Designing a nanobody against the strand edge of an AlpA family protein

An exposed protein strand poses a two-part chemical problem. Its backbone offers hydrogen bonds only to a partner lying in the right register, and its side chains mix greasy patches with charges that are costly to bury unpaired. Our target, an AlpA family phage regulatory protein from Pseudoxanthomonas winnipegensis, presents such a site.

Target sequence: MNTQPEELATLKRVREMTGMGTTYIYTMRGDPKNPFPAHIKVGRRSMWVVSEVHAWIHRQIDSSRDKV

Starting nanobody: QVQLQESGGGLVQPGGSLRLSCAASGFISSISYRGWFRQAPGKEREFVAASNLRTGDTNYADSVKGRFTISTDNAKNTVYLQMNSLNSGDTAVYYCAAWYWPGDYEDSGILRFYWGQGTQVTVSS

Structure prediction before any mutation:
Amino acid sequence: MNTQPEELATLKRVREMTGMGTTYIYTMRGDPKNPFPAHIKVGRRSMWVVSEVHAWIHRQIDSSRDKV
Amino acid sequence: QVQLQESGGGLVQPGGSLRLSCAASGFISSISYRGWFRQAPGKEREFVAASNLRTGDTNYADSVKGRFTISTDNAKNTVYLQMNSLNSGDTAVYYCAAWYWPGDYEDSGILRFYWGQGTQVTVSS
């Protein structure tokens, strides 16, 4: 019944989670195969849904394994 | 455990006004921000307005500045969005939101965020 909060990550935390730089994160929004999740503006700050970033990471791992 | 309930959505003519309300219940003592987001069909959810409950500072998306006003009634744990001069671009599902930084540290990099279920606002032409 009670809803747990979503966790939203700052850009700094997304960089830590993914190992990616800022430019690459925004560029990957345009990746036709596995686009990086859209950010949400909270005030002036860009934030990402943590679960979406995790799902993107898992898809990246799966794609890399399939290339072998 | 925070629960948010929106009300006040509906159908309105261009140039009209609506007032949205969002009541909060549950463990809300840690909440430092309240706000509104919206999502039009086929578009990404976008920020509309926020109020910092600690400072009283407000922030608005450029697309709504001067037309929308966020306000709070802390005694009722309710936040309002007064929407004036509505146009077809304002048609969307409006989501109430509440959020905080765990331990009041922005440096944690993780925001704890609660959504309401949404209320439809339709501006007919």
């Amino acid at each position: 019944m009670n809803t747990q909060p979503e966790e939203l990550a700052t850009l700094k935390r997304v960089r830590e989670m993914t190992g990616m730089g800022t430019t690459y994160i925004y560029t990957m929004r345009g990746d036709p195969k596995n686009p990086f999740p859209a950010h949400i503006k909270v005030g002036r700050r860009s934030m990402w849904v943590v679960s979406e970033v995790h799902a993107w990471i898992h898809r990246q791992i799966d794609s890399s394994r399939d290339k072998v | 455990q925070v629960q948010l309930q929106e009300s006040g959505g509906g159908l309105v003519q261009p140039g009209g006004s609506l007032r949205l309300s969002c009541a909060a219940s549950g463990f809300i003592s840690s909440i430092s921000y309240r706000g509104w987001f919206r999502q039009a069909p086929g578009k990404e959810r976008e920020f509309v307005a926020a109020s910092n409950l600690r400072t009283g500072d407000t922030n608005y998306a450029d697309s709504v500045k001067g037309r929308f006003t966020i306000s709070t009634d802390n005694a009722k744990n309710t936040v309002y969005l007064q929407m004036n001069s509505l146009n077809s671009g304002d048609t969307a599902v409006y989501y109430c939101a509440a959020w905080y930084w765990p331990g009041d540290y922005e440096d944690s990099g993780i925001l704890r965020f609660y959504w309401g279920q949404g209320t439809q606002v339709t501006v007919s032409s």

All structures and binding changes here come from a computer model, and none is measured. Numbering runs sequentially along each chain, without an antibody scheme.

At the start, the binder's CDR3 loop lies along the target's first strand, with Gly109, Leu111 and Phe113 forming backbone hydrogen bonds to target Thr10, Leu8 and Glu6. Framework residues Phe37 and Phe47 cover the region around target Val42. Each candidate is built on the current lead and compared with it, beginning with the starting design.

Q: If we make N59L and I110Y, do we lose predicted affinity?

A: Yes, predicted affinity falls. Binder Asn59 in CDR2 only grazes target Gly43 and Arg44, while Ile110 in CDR3 rests against target Glu7, Ala9 and Arg13. Tyrosine may be too bulky there, but the candidate has no reliable pose, and either replacement could be responsible.

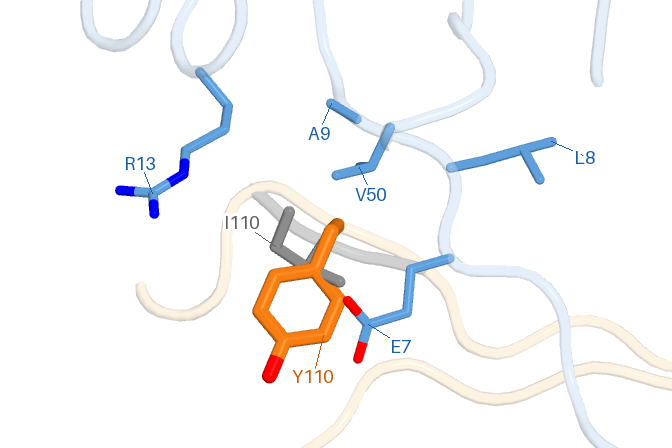
I110Y near target Glu7, Ala9 and Arg13, with the old side chain gray, the new one orange and target residues blue. Each close-up shows one of several predicted models, with close polar atoms joined by dashes; the text follows the consensus of the predictions, so the two can differ.

Q: Is the L111I, Y114R variant predicted to be a stronger binder?

A: No, it is predicted to be much weaker. In the lead's CDR3, Leu111 touches target Met47 and Tyr114 touches target Pro5. The replacements move a branch point toward the backbone and swap a ring for a charge. With no convincing pose, we cannot separate their effects.

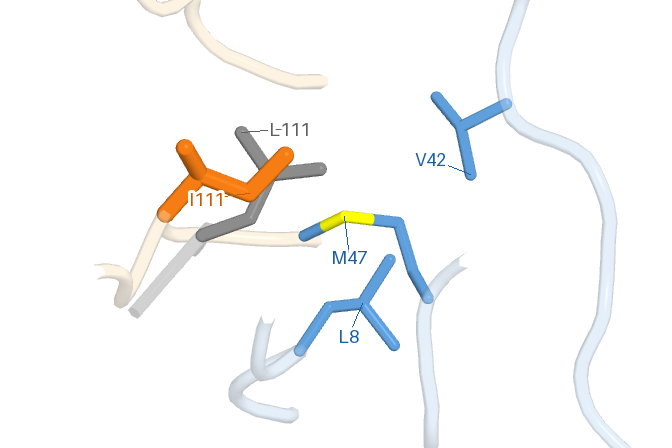
L111I near target Leu8, Val42 and Met47.

Q: Does L111N enhance modelled binding to the target?

A: No, it sharply reduces modelled binding, and the pose becomes uncertain. Asparagine is close to leucine in size but polar, so this lone replacement suggests that the surface at target Met47 needs a hydrophobic partner.

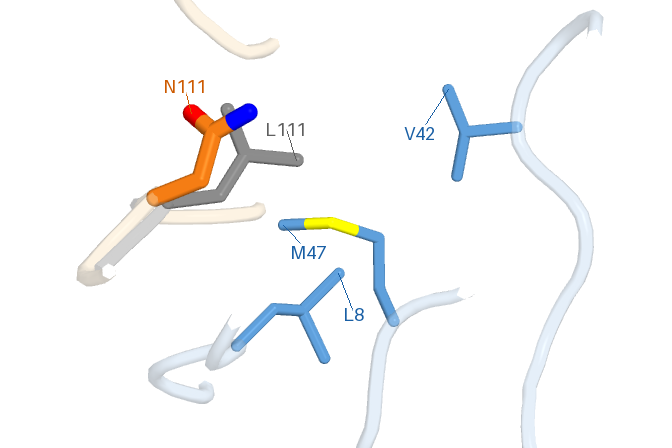
L111N beside target Leu8, Val42 and Met47.

Q: If we make I110M and L111E, does computed affinity drop?

A: Yes, it drops, and the model cannot place the binder confidently. Methionine keeps binder position 110 greasy, while glutamate puts a charge where leucine met target Met47. That charge is a plausible culprit, though it is not tested alone.

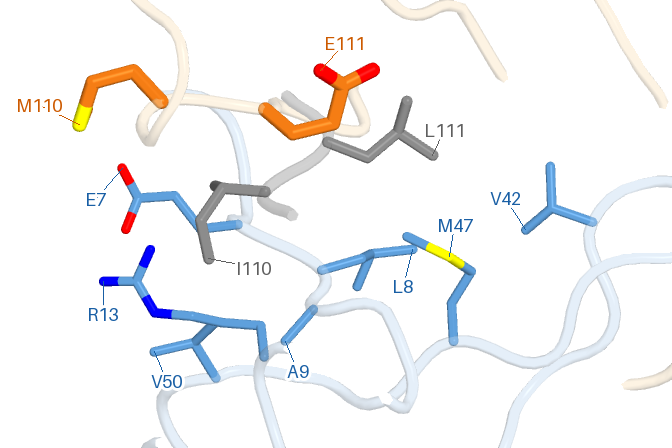
I110M and L111E laid onto the earlier design's pose, near target Glu7, Leu8, Arg13 and Met47.

Q: Should we expect the W99D, L111T variant to bind more strongly?

A: No, the prediction is far weaker binding, with no dependable pose. Trp99 in the lead's CDR3 covers target Val42, and Leu111 covers target Met47. Both become smaller and more polar, probably leaving this hydrophobic surface poorly matched.

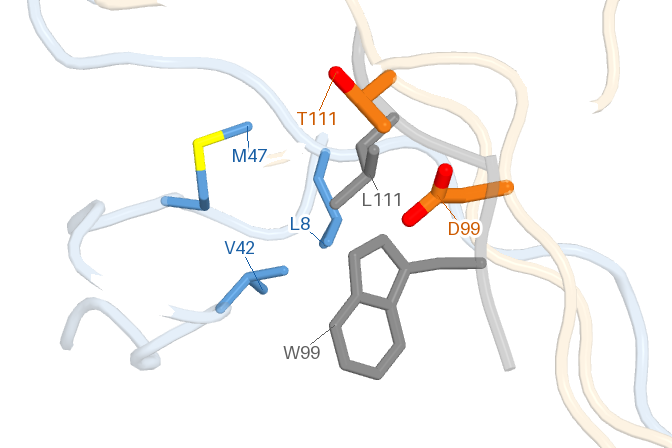
W99D and L111T near target Leu8, Val42 and Met47.

Q: Do I28T and D104G enhance predicted binding?

A: Yes, they enhance it, and this candidate becomes the current lead. Neither binder position, 28 in CDR1 or 104 in CDR3, touches the target consistently before or after. Elsewhere, binder Glu44 loses its salt bridge to target Arg29 and its contact with target Ala38. The contacts do not explain the gain, and neither replacement can be credited alone.

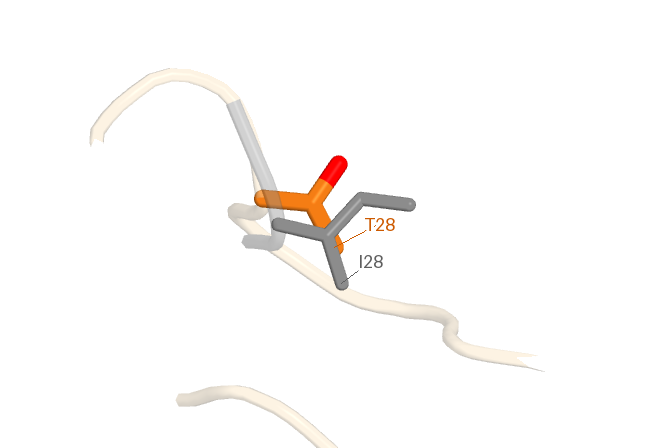
I28T, with no target residue close enough to be drawn.

Q: If we make G109R, do we lose modelled affinity?

A: Yes, it falls. The arginine keeps glycine's backbone bond to target Thr10, leans on target Lys12 and Arg13, and forms a salt bridge with target Glu16. However, it brings positive charge close to Lys12, and binder Ile110 loses touch with Arg13. Repulsion and crowding may outweigh the new ion pair.

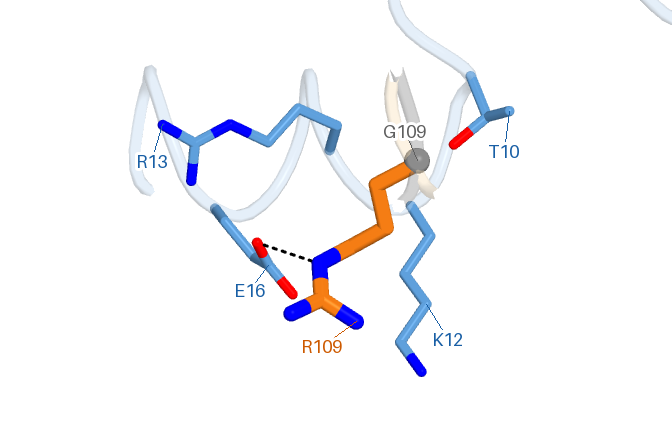
G109R among target Thr10, Lys12, Arg13 and Glu16.

Q: Is the F113I variant a stronger binder in the model?

A: Yes, it is predicted to be stronger, and it takes over as the current lead. Isoleucine keeps the backbone bond to target Glu6 and the packing against Glu6 and Leu8, but no longer reaches target Val42. Binder Lys65 also ends up near the like-charged target Arg44. Neither change explains a gain, though beta-branched residues favor strands and isoleucine may steady the pairing.

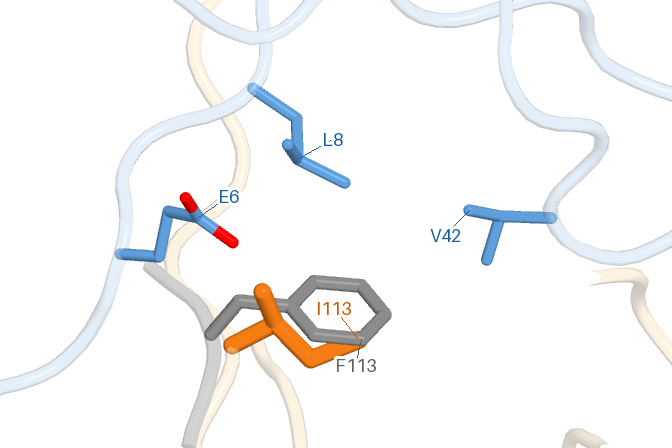
F113I beside target Glu6, Leu8 and Val42.

Q: Do I113V and Y114L enhance computed binding?

A: No, they greatly reduce it. Valine retains the backbone bond and the contact with target Leu8 but stops packing against target Glu6. Leucine touches target Pro5, whereas tyrosine in the current lead also reaches Gln4. Binder Leu111 gains contact with target Val42, apparently too little to offset the paired losses.

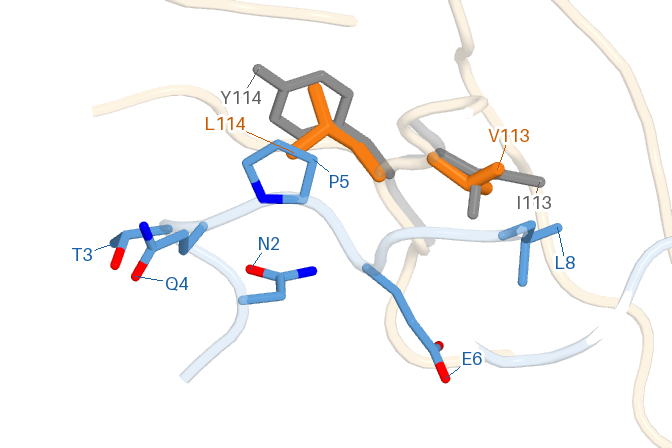
I113V and Y114L along target Gln4, Pro5, Glu6 and Leu8.

Q: If we make E106I and G109S, is affinity expected to suffer?

A: Yes, expected affinity falls. Isoleucine in CDR3 gives up glutamate's salt bridge to target Arg45, and binder Trp101 loses contact with target Thr10 and Arg45. Serine keeps the backbone bond to Thr10 and hydrogen-bonds to target Arg13, which also pairs with binder Asp107. The loop seems to trade contacts unfavorably, through either replacement or both.

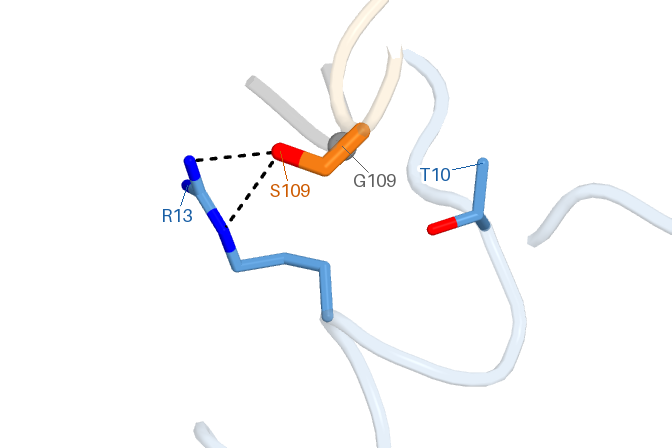
G109S beside target Thr10 and Arg13.

Q: Is the Y114I variant predicted to bind more tightly?

A: No, it is a weaker binder in the model. Isoleucine still meets target Pro5 but loses Gln4. Tyrosine's broad ring probably covers this stretch of loop better than a compact aliphatic group can.

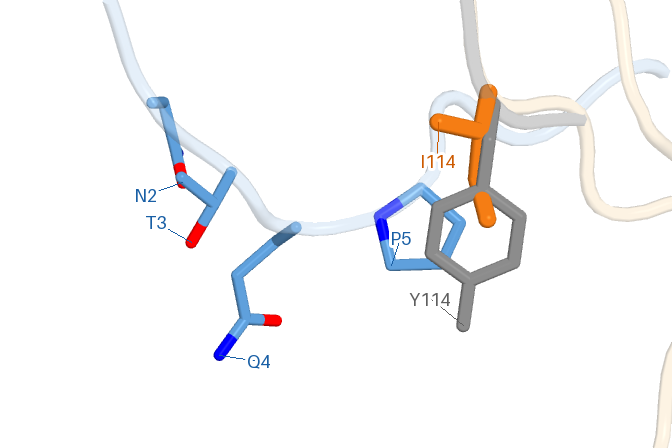
Y114I near target Gln4 and Pro5.

Q: Does S108D enhance modelled binding?

A: No, modelled binding is essentially unaltered, so the lead stays. This CDR3 position bonds to target Arg13 through the backbone with either residue, and aspartate adds no salt bridge. Binder Glu44 regains target Ala38, while binder Glu106 loses its bridge to target Arg45, suggesting that this bridge is not essential.

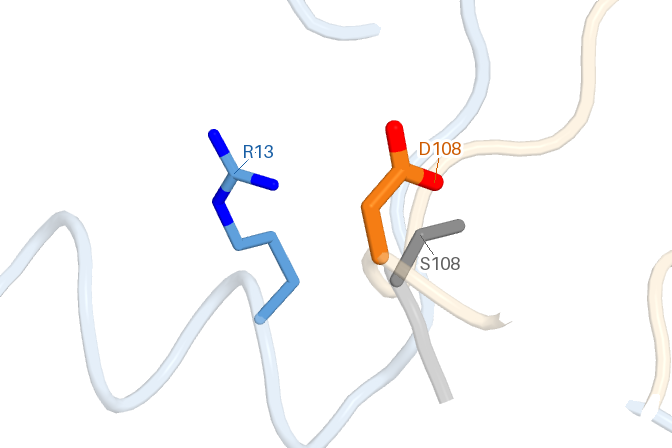
S108D near target Arg13.

Q: If we make S108T, do we lose predicted affinity?

A: No, predicted affinity is kept, and the lead is unchanged. The backbone hydrogen bond to target Arg13 persists, and the added methyl group finds no new partner.

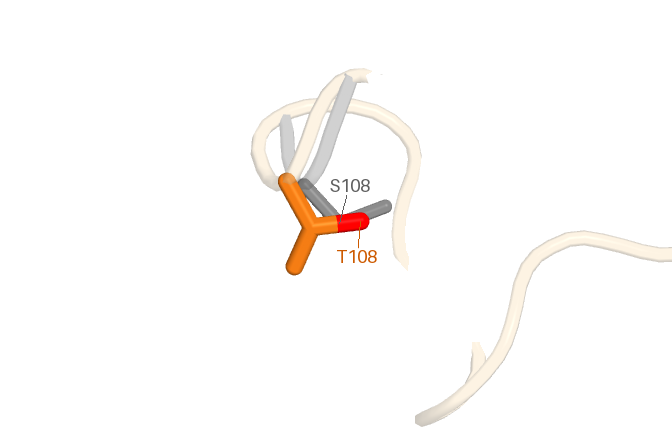
S108T, with no target residue near enough to be shown.

Q: Is the R112Q variant computed to be a stronger binder?

A: No, it is computed to bind about as well and is not carried forward. Arg112 in the binder's CDR3 lies against target Pro5 and forms a salt bridge with target Glu7. Glutamine keeps the packing and substitutes a hydrogen bond, so the charge appears dispensable.

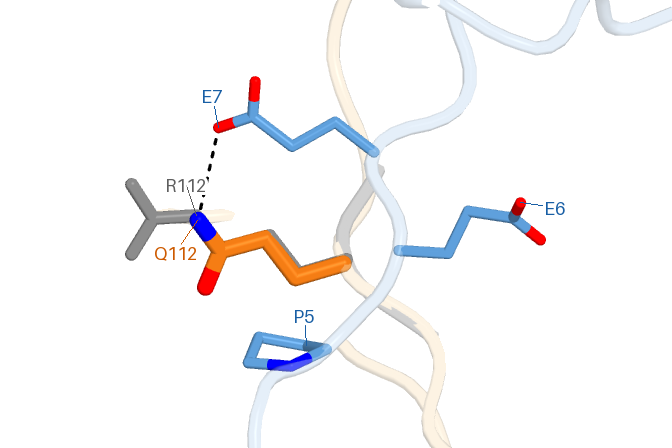
R112Q beside target Pro5, Glu6 and Glu7.

Q: Does R112G enhance predicted binding?

A: No, it reduces predicted binding. Glycine loses the link to target Glu7 and only brushes Pro5 and Glu6, although binder Tyr100 now contacts Pro5. Taken with glutamine, this suggests that side-chain reach matters here. Glycine may also loosen the strand.

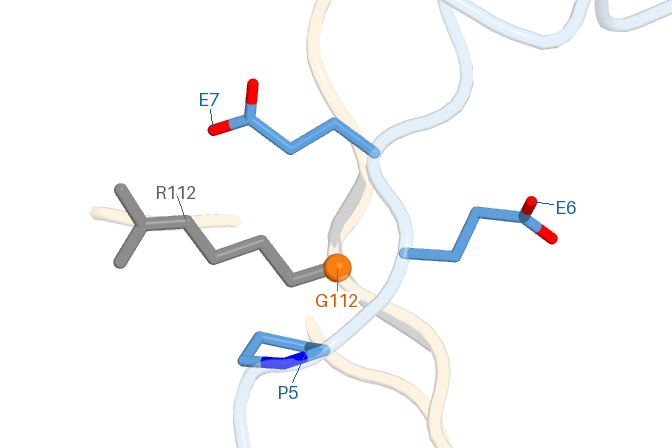
R112G beside target Pro5, Glu6 and Glu7.

Q: If we make Y114T, does modelled affinity fall?

A: Yes, it falls. Threonine misses target Gln4 and hardly reaches Pro5, again pointing to the value of tyrosine's larger surface.

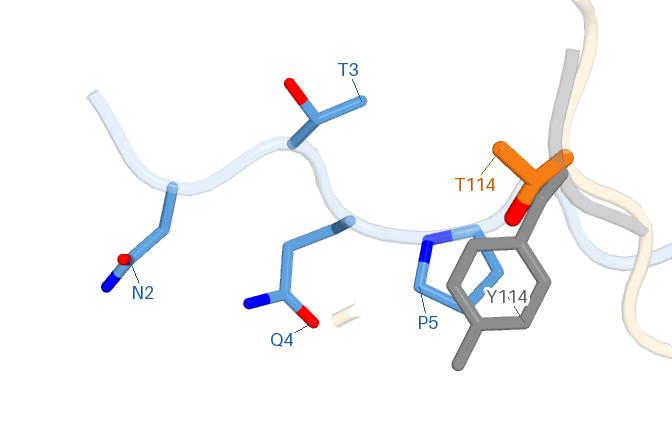
Y114T near target Gln4 and Pro5.

Q: Is the E106M, I113E variant expected to be a stronger binder?

A: No, it is expected to be far weaker, with no trustworthy pose. Methionine cannot form a salt bridge with target Arg45, and glutamate puts an acid where isoleucine met target Leu8 and the acidic Glu6. The second mismatch looks harsher, but neither is isolated.

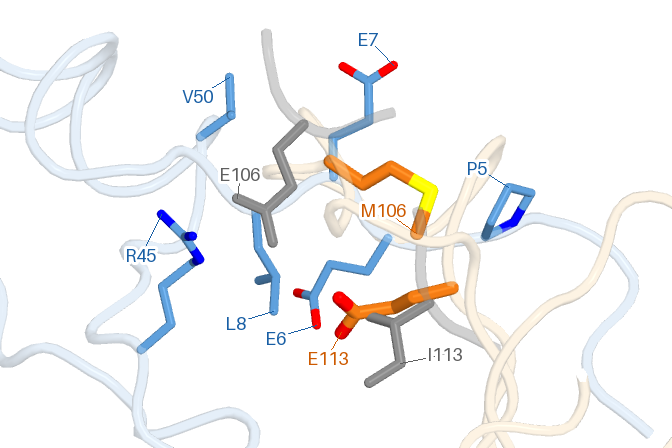
E106M and I113E laid onto the earlier design's pose, near target Glu6, Leu8 and Arg45.

The best design overall carries I28T, D104G and F113I. It is predicted to bind far better than the start, with moderate confidence in the modelled interface.

Final nanobody: QVQLQESGGGLVQPGGSLRLSCAASGFTSSISYRGWFRQAPGKEREFVAASNLRTGDTNYADSVKGRFTISTDNAKNTVYLQMNSLNSGDTAVYYCAAWYWPGGYEDSGILRIYWGQGTQVTVSS

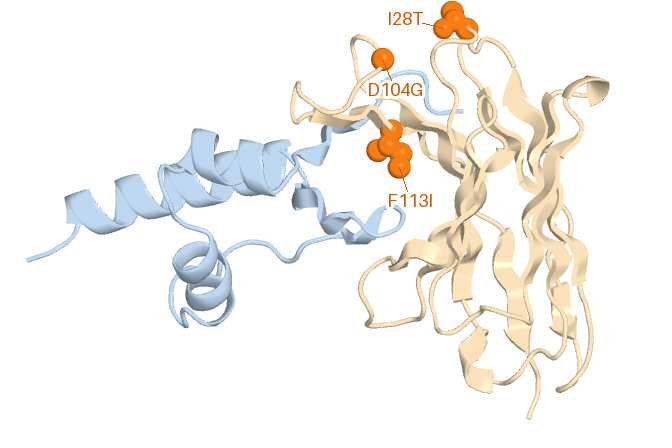
The final complex, with the target pale blue, the binder pale orange and side chains that differ from the start as orange spheres.

For this target, the predictions favor a CDR3 that pairs its backbone with target Glu6, Leu8 and Thr10 through binder positions 113, 111 and 109. They favor leucine at 111 against target Leu8 and Met47, isoleucine over phenylalanine at 113, and tyrosine at 114 across target Gln4 and Pro5. Binder position 112 suits a long polar side chain that reaches target Glu7, while 108 accepts serine, threonine or aspartate. The best design also retains Ile110 against target Ala9 and an aromatic cover from Phe37, Phe47, Trp99 and Trp101 around target Val42 and Met47, though none of these is tested alone.

The predictions argue against polar residues at binder position 111, arginine at 109 beside target Lys12, glycine at 112 and smaller side chains at 114. Less certainly, since the evidence comes from a paired replacement, they also discourage an acid at 113.